Changes to a minibinder against a Pedobacter cryoconitis TPR protein

A tyrosine ring sits at the middle of this site, where two helices of the binder meet the target. Around it lie more tyrosines, leucines and an alanine, bordered by lysines and glutamines and ending in a short loop. The target is a tetratricopeptide (TPR) repeat protein from Pedobacter cryoconitis, possibly a single domain of it, and the binder is a 90-residue minibinder.

Target sequence: MLLFILCRPGLAQYVIKEADARYELLDYRKAIDLYEQAYKKKASLHAVERLAECNTRIEDYKQAESWYAIAVIMPDAAISDHLNYAKALQNNAKYSEAKAEYLKYAYSQEV

Starting binder: QLTEPERIVERSREGVRVILFLSEAMLRFGPPMYDVAEEVAEMLLRQQRRLERRARRLGSREAERALRAGTRAAERALREARRRLRRARR

Backbone model:
Amino acid sequence: MLLFILCRPGLAQYVIKEADARYELLDYRKAIDLYEQAYKKKASLHAVERLAECNTRIEDYKQAESWYAIAVIMPDAAISDHLNYAKALQNNAKYSEAKAEYLKYAYSQEV
Amino acid sequence: QLTEPERIVERSREGVRVILFLSEAMLRFGPPMYDVAEEVAEMLLRQQRRLERRARRLGSREAERALRAGTRAAERALREARRRLRRARR
Repeated sequence: MLLFILCRPGLAQYVIKEADARYELLDYRKAIDLYEQAYKKKASLHAVERLAECNTRIEDYKQAESWYAIAVIMPDAAISDHLNYAKALQNNAKYSEAKAEYLKYAYSQEV
Repeated sequence: QLTEPERIVERSREGVRVILFLSEAMLRFGPPMYDVAEEVAEMLLRQQRRLERRARRLGSREAERALRAGTRAAERALREARRRLRRARR
């Protein structure tokens, strides 16, 4: 409860910095809360990727999948987001969908 | 700044890591993952062999050795995963 009060409106970049600090301390649940607040103020790929990563770390594979699904459609998505999305889909037993994302990664590696 | 042979080696290392991961995924997740992992790993392995040929054309013996070592490691991991799966079926 009180941790949610520490985030101030209009301070999105400070919220990201606090979230990153919590992430580095392996406090993933608090990092998730802060990254979600930052995302609500301004969507960014960094927040989305970190939310997906944190949810993976706490083994919330449904949430991890949902955040990677957002990451891969963002204009600045990295090819590694497709690989990580595939892994999240795999963890949720969505093997056909995981295959498609693995193949996107593999095709990006063609010479 | 990396030279072209160095870039090829780095790309190869990334591809090999993914092949090794998929080989383990076959064992961890079982039958539904077999076709997925096998198809993607074989595709990446074909790419690995193309990078090996490219390194040969560039004349870089160091890059060629590194790529060949990566190809062998990837092939070993896939063979070992397939062998373990055959034993588990018996």

All structures and binding effects described here come from prediction, with none measured at the bench. Each step alters the parent, meaning the best design so far. Target residues are labelled as such, and all others belong to the binder.

Step 1. The changes are p.Phe21Trp + p.Val40Met. Phe21, on helix 1, rests against target Lys87, and Val40, on helix 2, meets the central target Tyr102 and its neighbour Leu103. The predicted effect on binding is strongly unfavorable, and the parent stays. The variant has no reliable bound position. Both replacements are larger, so crowding is plausible, but either could be responsible.

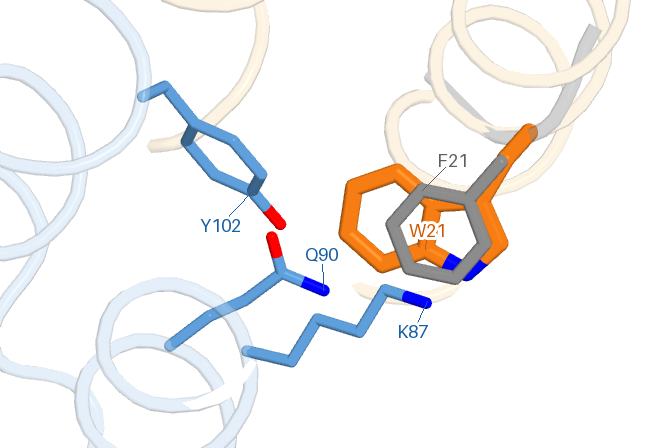
The p.Phe21Trp change laid onto the parent's pose, with the old side chain in gray, the new one in orange, and target Lys87, Gln90 and Tyr102 in blue. Each close-up shows one of several predicted models, with close polar atoms joined by dashes; some don't hold up in repeat predictions, and the text doesn't count them.

Step 2. In p.Arg11Lys + p.Arg54Leu, the outgoing Arg11 only grazes target Gln109, Glu110 and Val111, while Arg54 lies against target Val111. This set is predicted to outperform the parent and is carried forward. Lys11 rests on target Gln109 and hydrogen-bonds to it, whereas Leu54 has no lasting contact. Val36 gains target Tyr102 and Leu44 gains target Gln109, though Arg50 loses its salt bridge to target Glu110. Lysine's shorter reach may suit the glutamine, but its contribution is not isolated.

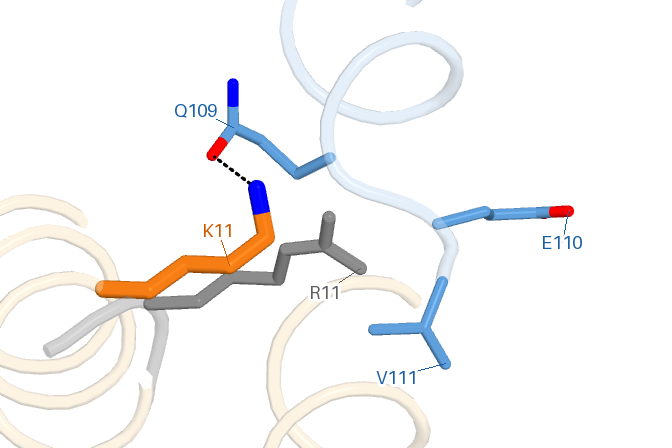
The p.Arg11Lys change beside target Gln109, Glu110 and Val111.

Step 3. Next comes p.Glu14Asp + p.Val36Leu. Glu14 touches and hydrogen-bonds to target Tyr105, and Val36 sits among target Tyr95, Lys99 and Tyr102. On this prediction, the pair would make binding much weaker, so it is dropped. No dependable complex emerges. Aspartate may fall short of its partner, or leucine may overfill the space that valine occupies.

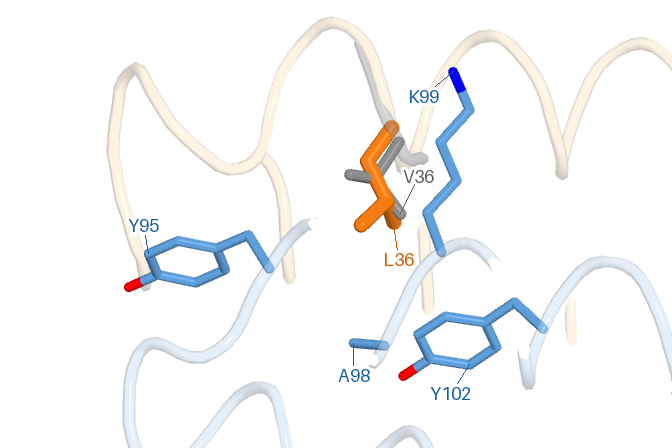
The p.Val36Leu change with target Tyr95, Ala98, Lys99 and Tyr102.

Step 4. The pair p.Phe29Leu + p.Val40Phe replaces a ring lying on target Gln90 and the valine facing target Tyr102 and Leu103. This binder is a far weaker predicted hit than the parent, which remains. Its placement on the target is uncertain. A second enlargement of Val40 has now accompanied a large loss, suggesting limited room there, although Leu29 may contribute.

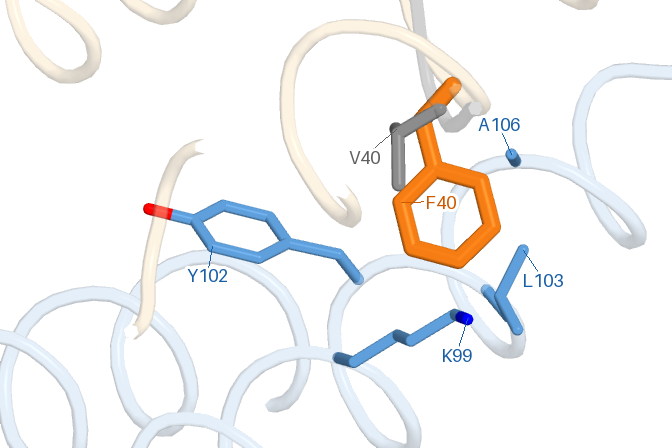
The p.Val40Phe change laid onto the parent's pose, near target Lys99, Tyr102, Leu103 and Ala106.

Step 5. With p.Phe21Tyr + p.Phe29Leu, two helix 1 rings change, the first touching target Lys87 and the second target Gln90. The modelled effect is highly unfavorable, and neither change is kept. There is no trustworthy pose to inspect. Leu29 is shared with step 4, which casts some suspicion on it without clearing Tyr21.

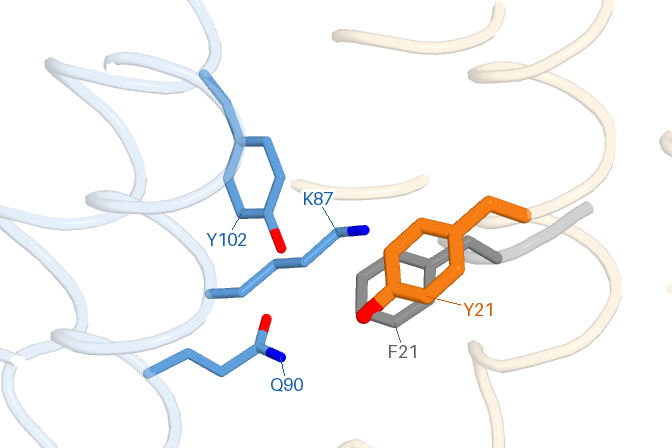
The p.Phe21Tyr change near target Lys87, Gln90 and Tyr102.

Step 6. This step applies p.Val40Leu + p.Arg50Val. Val40 contacts target Tyr102 and Leu103, while Arg50 merely brushes target Glu110 and Val111. The set is computed to underperform the parent by a wide margin and is discarded. The binder finds no convincing position. Since Arg50 has so little contact to lose, extra bulk at position 40 is the likelier cause, even though leucine adds just one carbon.

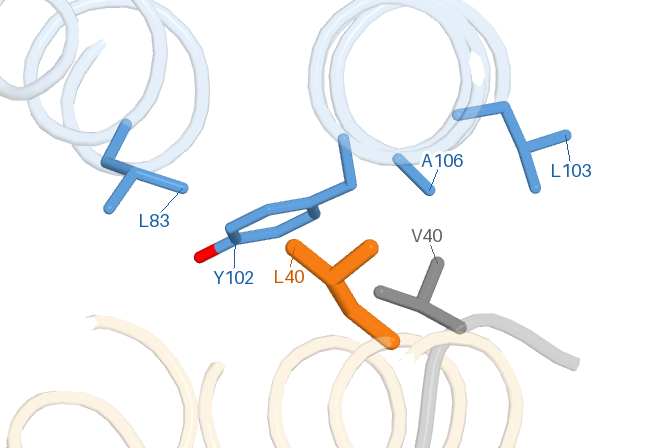
The p.Val40Leu change among target Leu83, Tyr102, Leu103 and Ala106.

Step 7. The changes p.Phe29Asn + p.Leu51Thr put polar groups in place of hydrophobic ones that meet target Gln90 and Val111, respectively. Binding is predicted to become much weaker, and the parent stands. Asn29 hydrogen-bonds to target Gln90, but Thr51 hardly reaches target Val111. Lys11 also loses its hydrogen bond to target Gln109, and Met33 leaves target Tyr102. The new bond apparently cannot offset these losses.

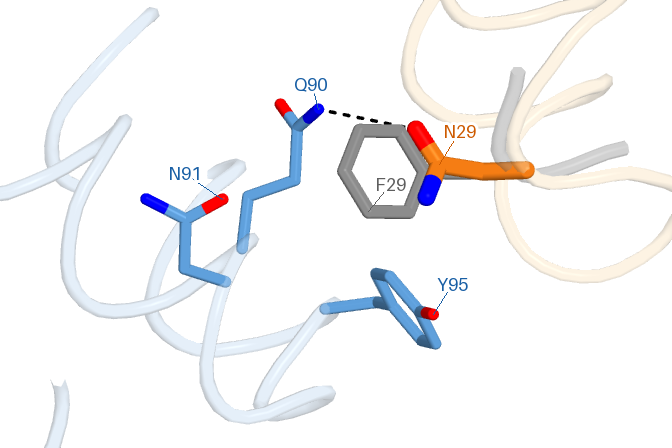
The p.Phe29Asn change with target Gln90, Asn91 and Tyr95.

Step 8. In p.Glu14Asp + p.Leu51Phe, the old glutamate lies against and hydrogen-bonds to target Tyr105, and the old leucine touches target Val111. The binder is a predicted hit comparable to the parent, which is retained. Asp14 makes a backbone hydrogen bond with target Tyr105, and Phe51 still covers target Val111. Lys11 loses target Gln109, and Gln47 loses a bond to the backbone of target Val111. Aspartate seems tolerable here, pointing to Leu36 as the more probable problem in step 3.

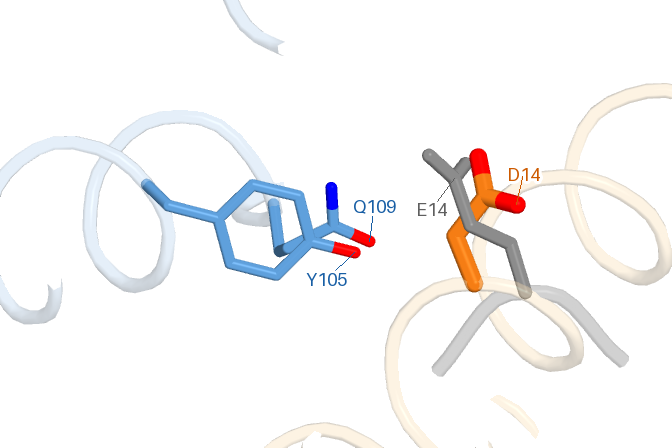
The p.Glu14Asp change beside target Tyr105 and Gln109.

Step 9. The pair is p.Val18Ile + p.Leu44Asn. Val18 nestles against target Leu83 and Tyr105, and Leu44 against target Ala106 and Gln109. The expected effect on binding is very unfavorable, leaving the parent in place. No bound arrangement is predicted with confidence. Burying a polar amide against alanine could be costly, as could the extra carbon at position 18.

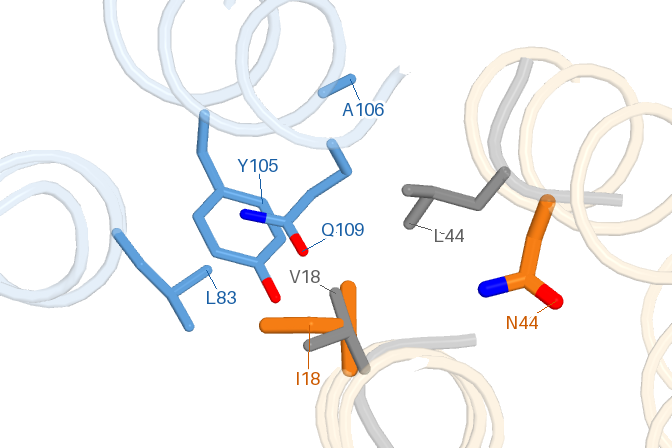
The p.Val18Ile + p.Leu44Asn changes laid onto the parent's pose, with target Leu83, Tyr105, Ala106 and Gln109.

Step 10. Here the changes are p.Phe21Tyr + p.Gln47Val. Phe21 leans on target Lys87. Gln47 runs along target Gln109, Glu110 and Val111, hydrogen-bonding to the backbone of the first and last. The set is predicted to outperform the parent by far and replaces it. Tyr21 keeps the lysine contact and adds a hydrogen bond to target Gln90, while Val47 rests on target Gln109 and Glu110 without the old bonds. Lys11 gains a bond to the backbone of target Gln109, and Phe29 reaches target Asn91 and Tyr95. The added hydroxyl and the compact valine may both help. Leu29 now looks the likelier liability in step 5.

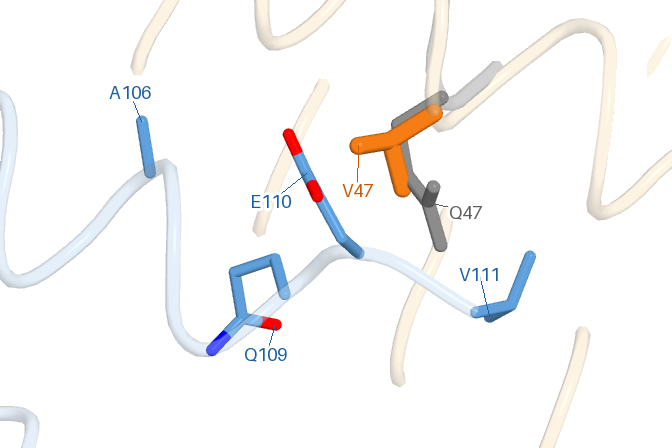
The p.Gln47Val change near target Ala106, Gln109, Glu110 and Val111.

Step 11. The changes p.Leu44Val + p.Val47Ser fall on neighbouring turns of helix 2. Leu44 touches target Tyr105, Ala106 and Gln109, and Val47 touches target Gln109 and Glu110. As modelled, they would weaken binding greatly, and they are not kept. Val44 reaches only target Ala106. Ser47 bonds to the backbone of target Gln109, while Lys11 loses its hydrogen bonds to that residue. The smaller side chains probably leave this stretch underfilled.

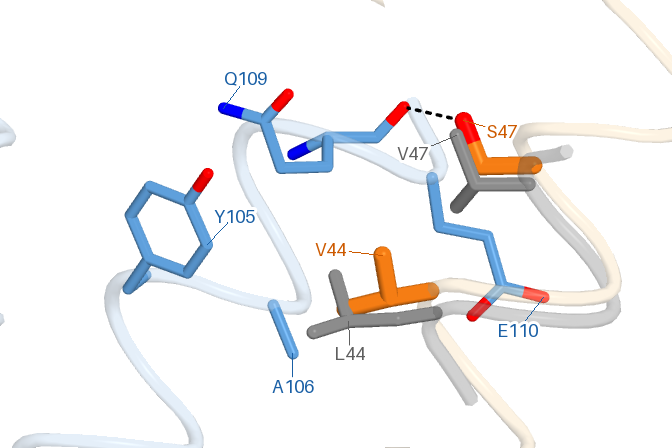
The p.Leu44Val + p.Val47Ser changes with target Tyr105, Ala106, Gln109 and Glu110.

Step 12. Next is p.Val18Ile + p.Leu22Ala, where Val18 meets target Leu83 and Tyr105 and Leu22 meets target Tyr102. This binder is computed to be a much weaker hit, so the parent continues. It cannot be placed reliably. Alanine would strip away hydrophobic cover from the central tyrosine, but Ile18, also present in step 9, is a suspect too.

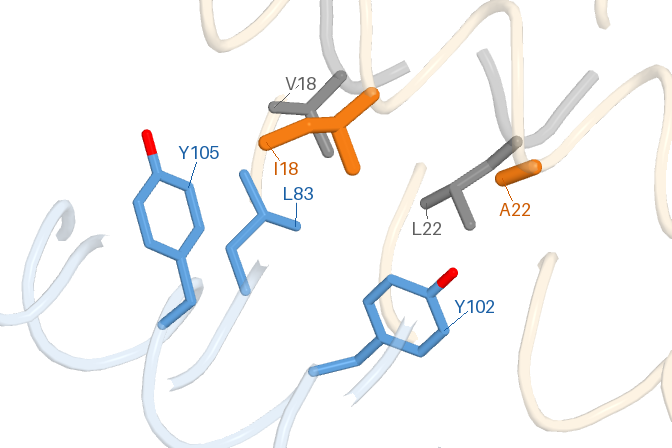
The p.Val18Ile + p.Leu22Ala changes beside target Leu83, Tyr102 and Tyr105.

Step 13. The pair p.Lys11Thr + p.Tyr21Leu replaces the lysine bonded to target Gln109 and the tyrosine that spans target Lys87 and Gln90. The predicted effect is unfavorable, and the parent holds. Thr11 still touches target Gln109, and Leu21 touches target Lys87 and Tyr102, but neither forms a hydrogen bond with the target. Glu14 also loses its bond to target Tyr105, and Asp35 its salt bridge to target Lys99. Losing these polar links may explain the decline.

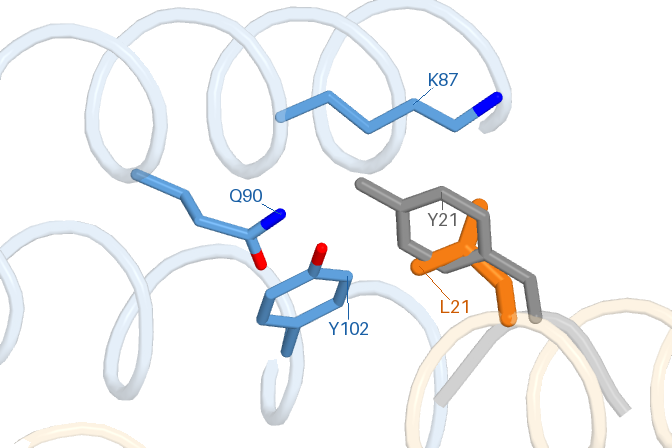
The p.Tyr21Leu change with target Lys87, Gln90 and Tyr102.

Step 14. In p.Tyr21Asn + p.Leu44Tyr, the outgoing tyrosine engages target Lys87 and Gln90, and the leucine engages target Tyr105, Ala106 and Gln109. The set is predicted to fall far below the parent and is set aside. Asn21 scarcely reaches the target. Tyr44 bonds to the backbone of target Tyr102 and Ala106, but Lys11 loses a hydrogen bond and Asp35 its salt bridge. Removing a ring from one helix and adding one to the other may disturb how the pair sits.

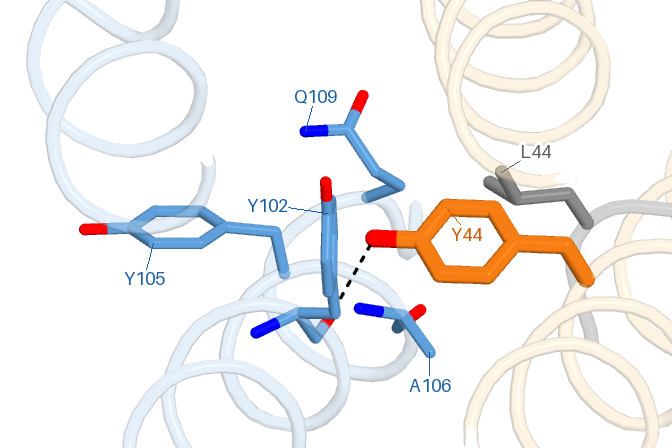
The p.Leu44Tyr change among target Tyr102, Tyr105, Ala106 and Gln109.

Step 15. The changes are p.Phe29Glu + p.Met43Val. Phe29 lies over target Gln90, Asn91 and Tyr95, and Met43 over target Ala106 and Tyr107. This binder is a stronger predicted hit and becomes the parent. Glu29 hydrogen-bonds to target Gln90 and Tyr95 while still resting on the glutamine, and Val43 keeps methionine's partners. Glutamate may bridge polar groups that leucine cannot bond to and asparagine is too short to span, though Val43 could share the credit.

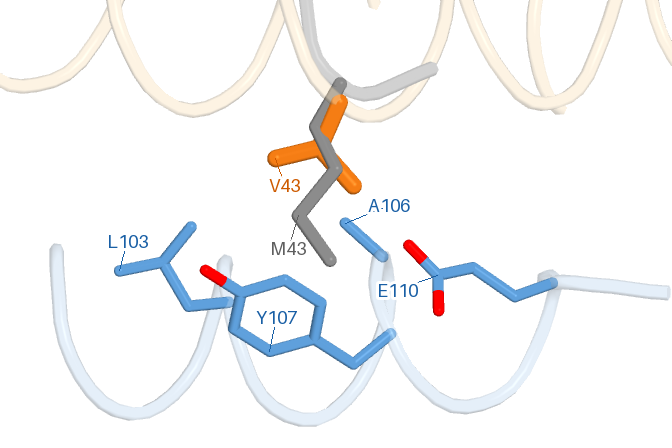
The p.Met43Val change near target Leu103, Ala106, Tyr107 and Glu110.

Step 16. With p.Lys11Glu + p.Val43Met, the charge facing target Gln109 is reversed, and methionine returns in place of the valine on target Ala106 and Tyr107. On this prediction, binding would be weaker, and the parent stays. Both positions keep their partners, but Arg46 loses a salt bridge to target Glu110 and Arg50 leaves target Val111. Repulsion between Glu11 and target Glu110 is possible, as is a preference for valine at position 43. The contacts do not settle which.

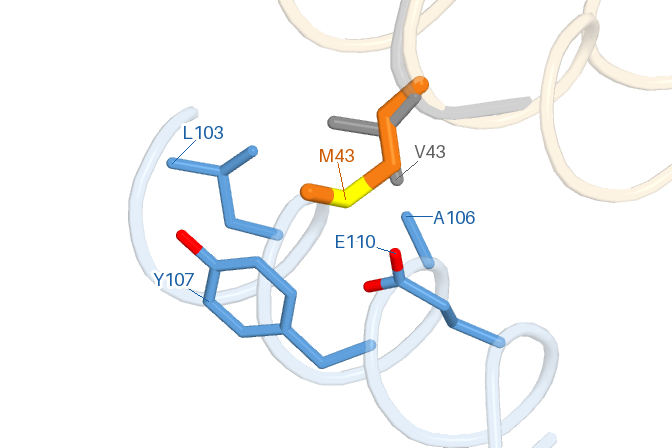
The p.Val43Met change near target Leu103, Ala106, Tyr107 and Glu110.

The best design overall comes from step 15 and carries p.Arg11Lys + p.Phe21Tyr + p.Phe29Glu + p.Met43Val + p.Gln47Val + p.Arg54Leu. Its interface is modelled with confidence, and its predicted binding is far better than that of the start.

Final binder: QLTEPERIVEKSREGVRVILYLSEAMLREGPPMYDVAEEVAEVLLRVQRRLERLARRLGSREAERALRAGTRAAERALREARRRLRRARR

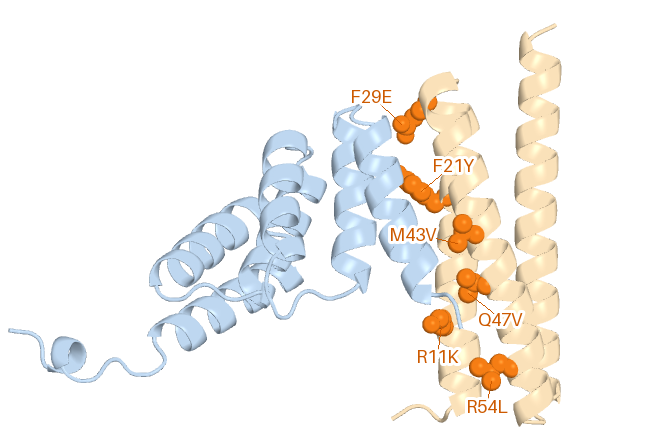
The whole final complex, with the target in pale blue, the binder in pale orange, and side chains that differ from the start as orange spheres.

The predictions favor a closely fitted hydrophobic core, although paired changes make each single-position preference an inference. Val18, Leu22, Val36, Val40 and Leu44 cover the patch around target Tyr102, Tyr105 and Ala106. Beside them, compact valines at 43 and 47 suit the stretch from target Ala106 to Glu110.

Around that core, they favor polar side chains with enough reach: Lys11 at target Gln109, an acid at 14 by target Tyr105, Tyr21 across target Lys87 and Gln90, and Glu29 between target Gln90 and Tyr95. Asp35 and Glu39 pair with target Lys99, and Arg46 with target Glu110.

The predictions argue against enlarging Val40 and, less firmly, Val36 or Val18. They also disfavor designs that trim Leu22, remove the ring at 21, put leucine or asparagine at 29, or exchange Leu44 for something smaller, polar or aromatic. New hydrogen bonds appear most useful on this target when the surrounding packing survives.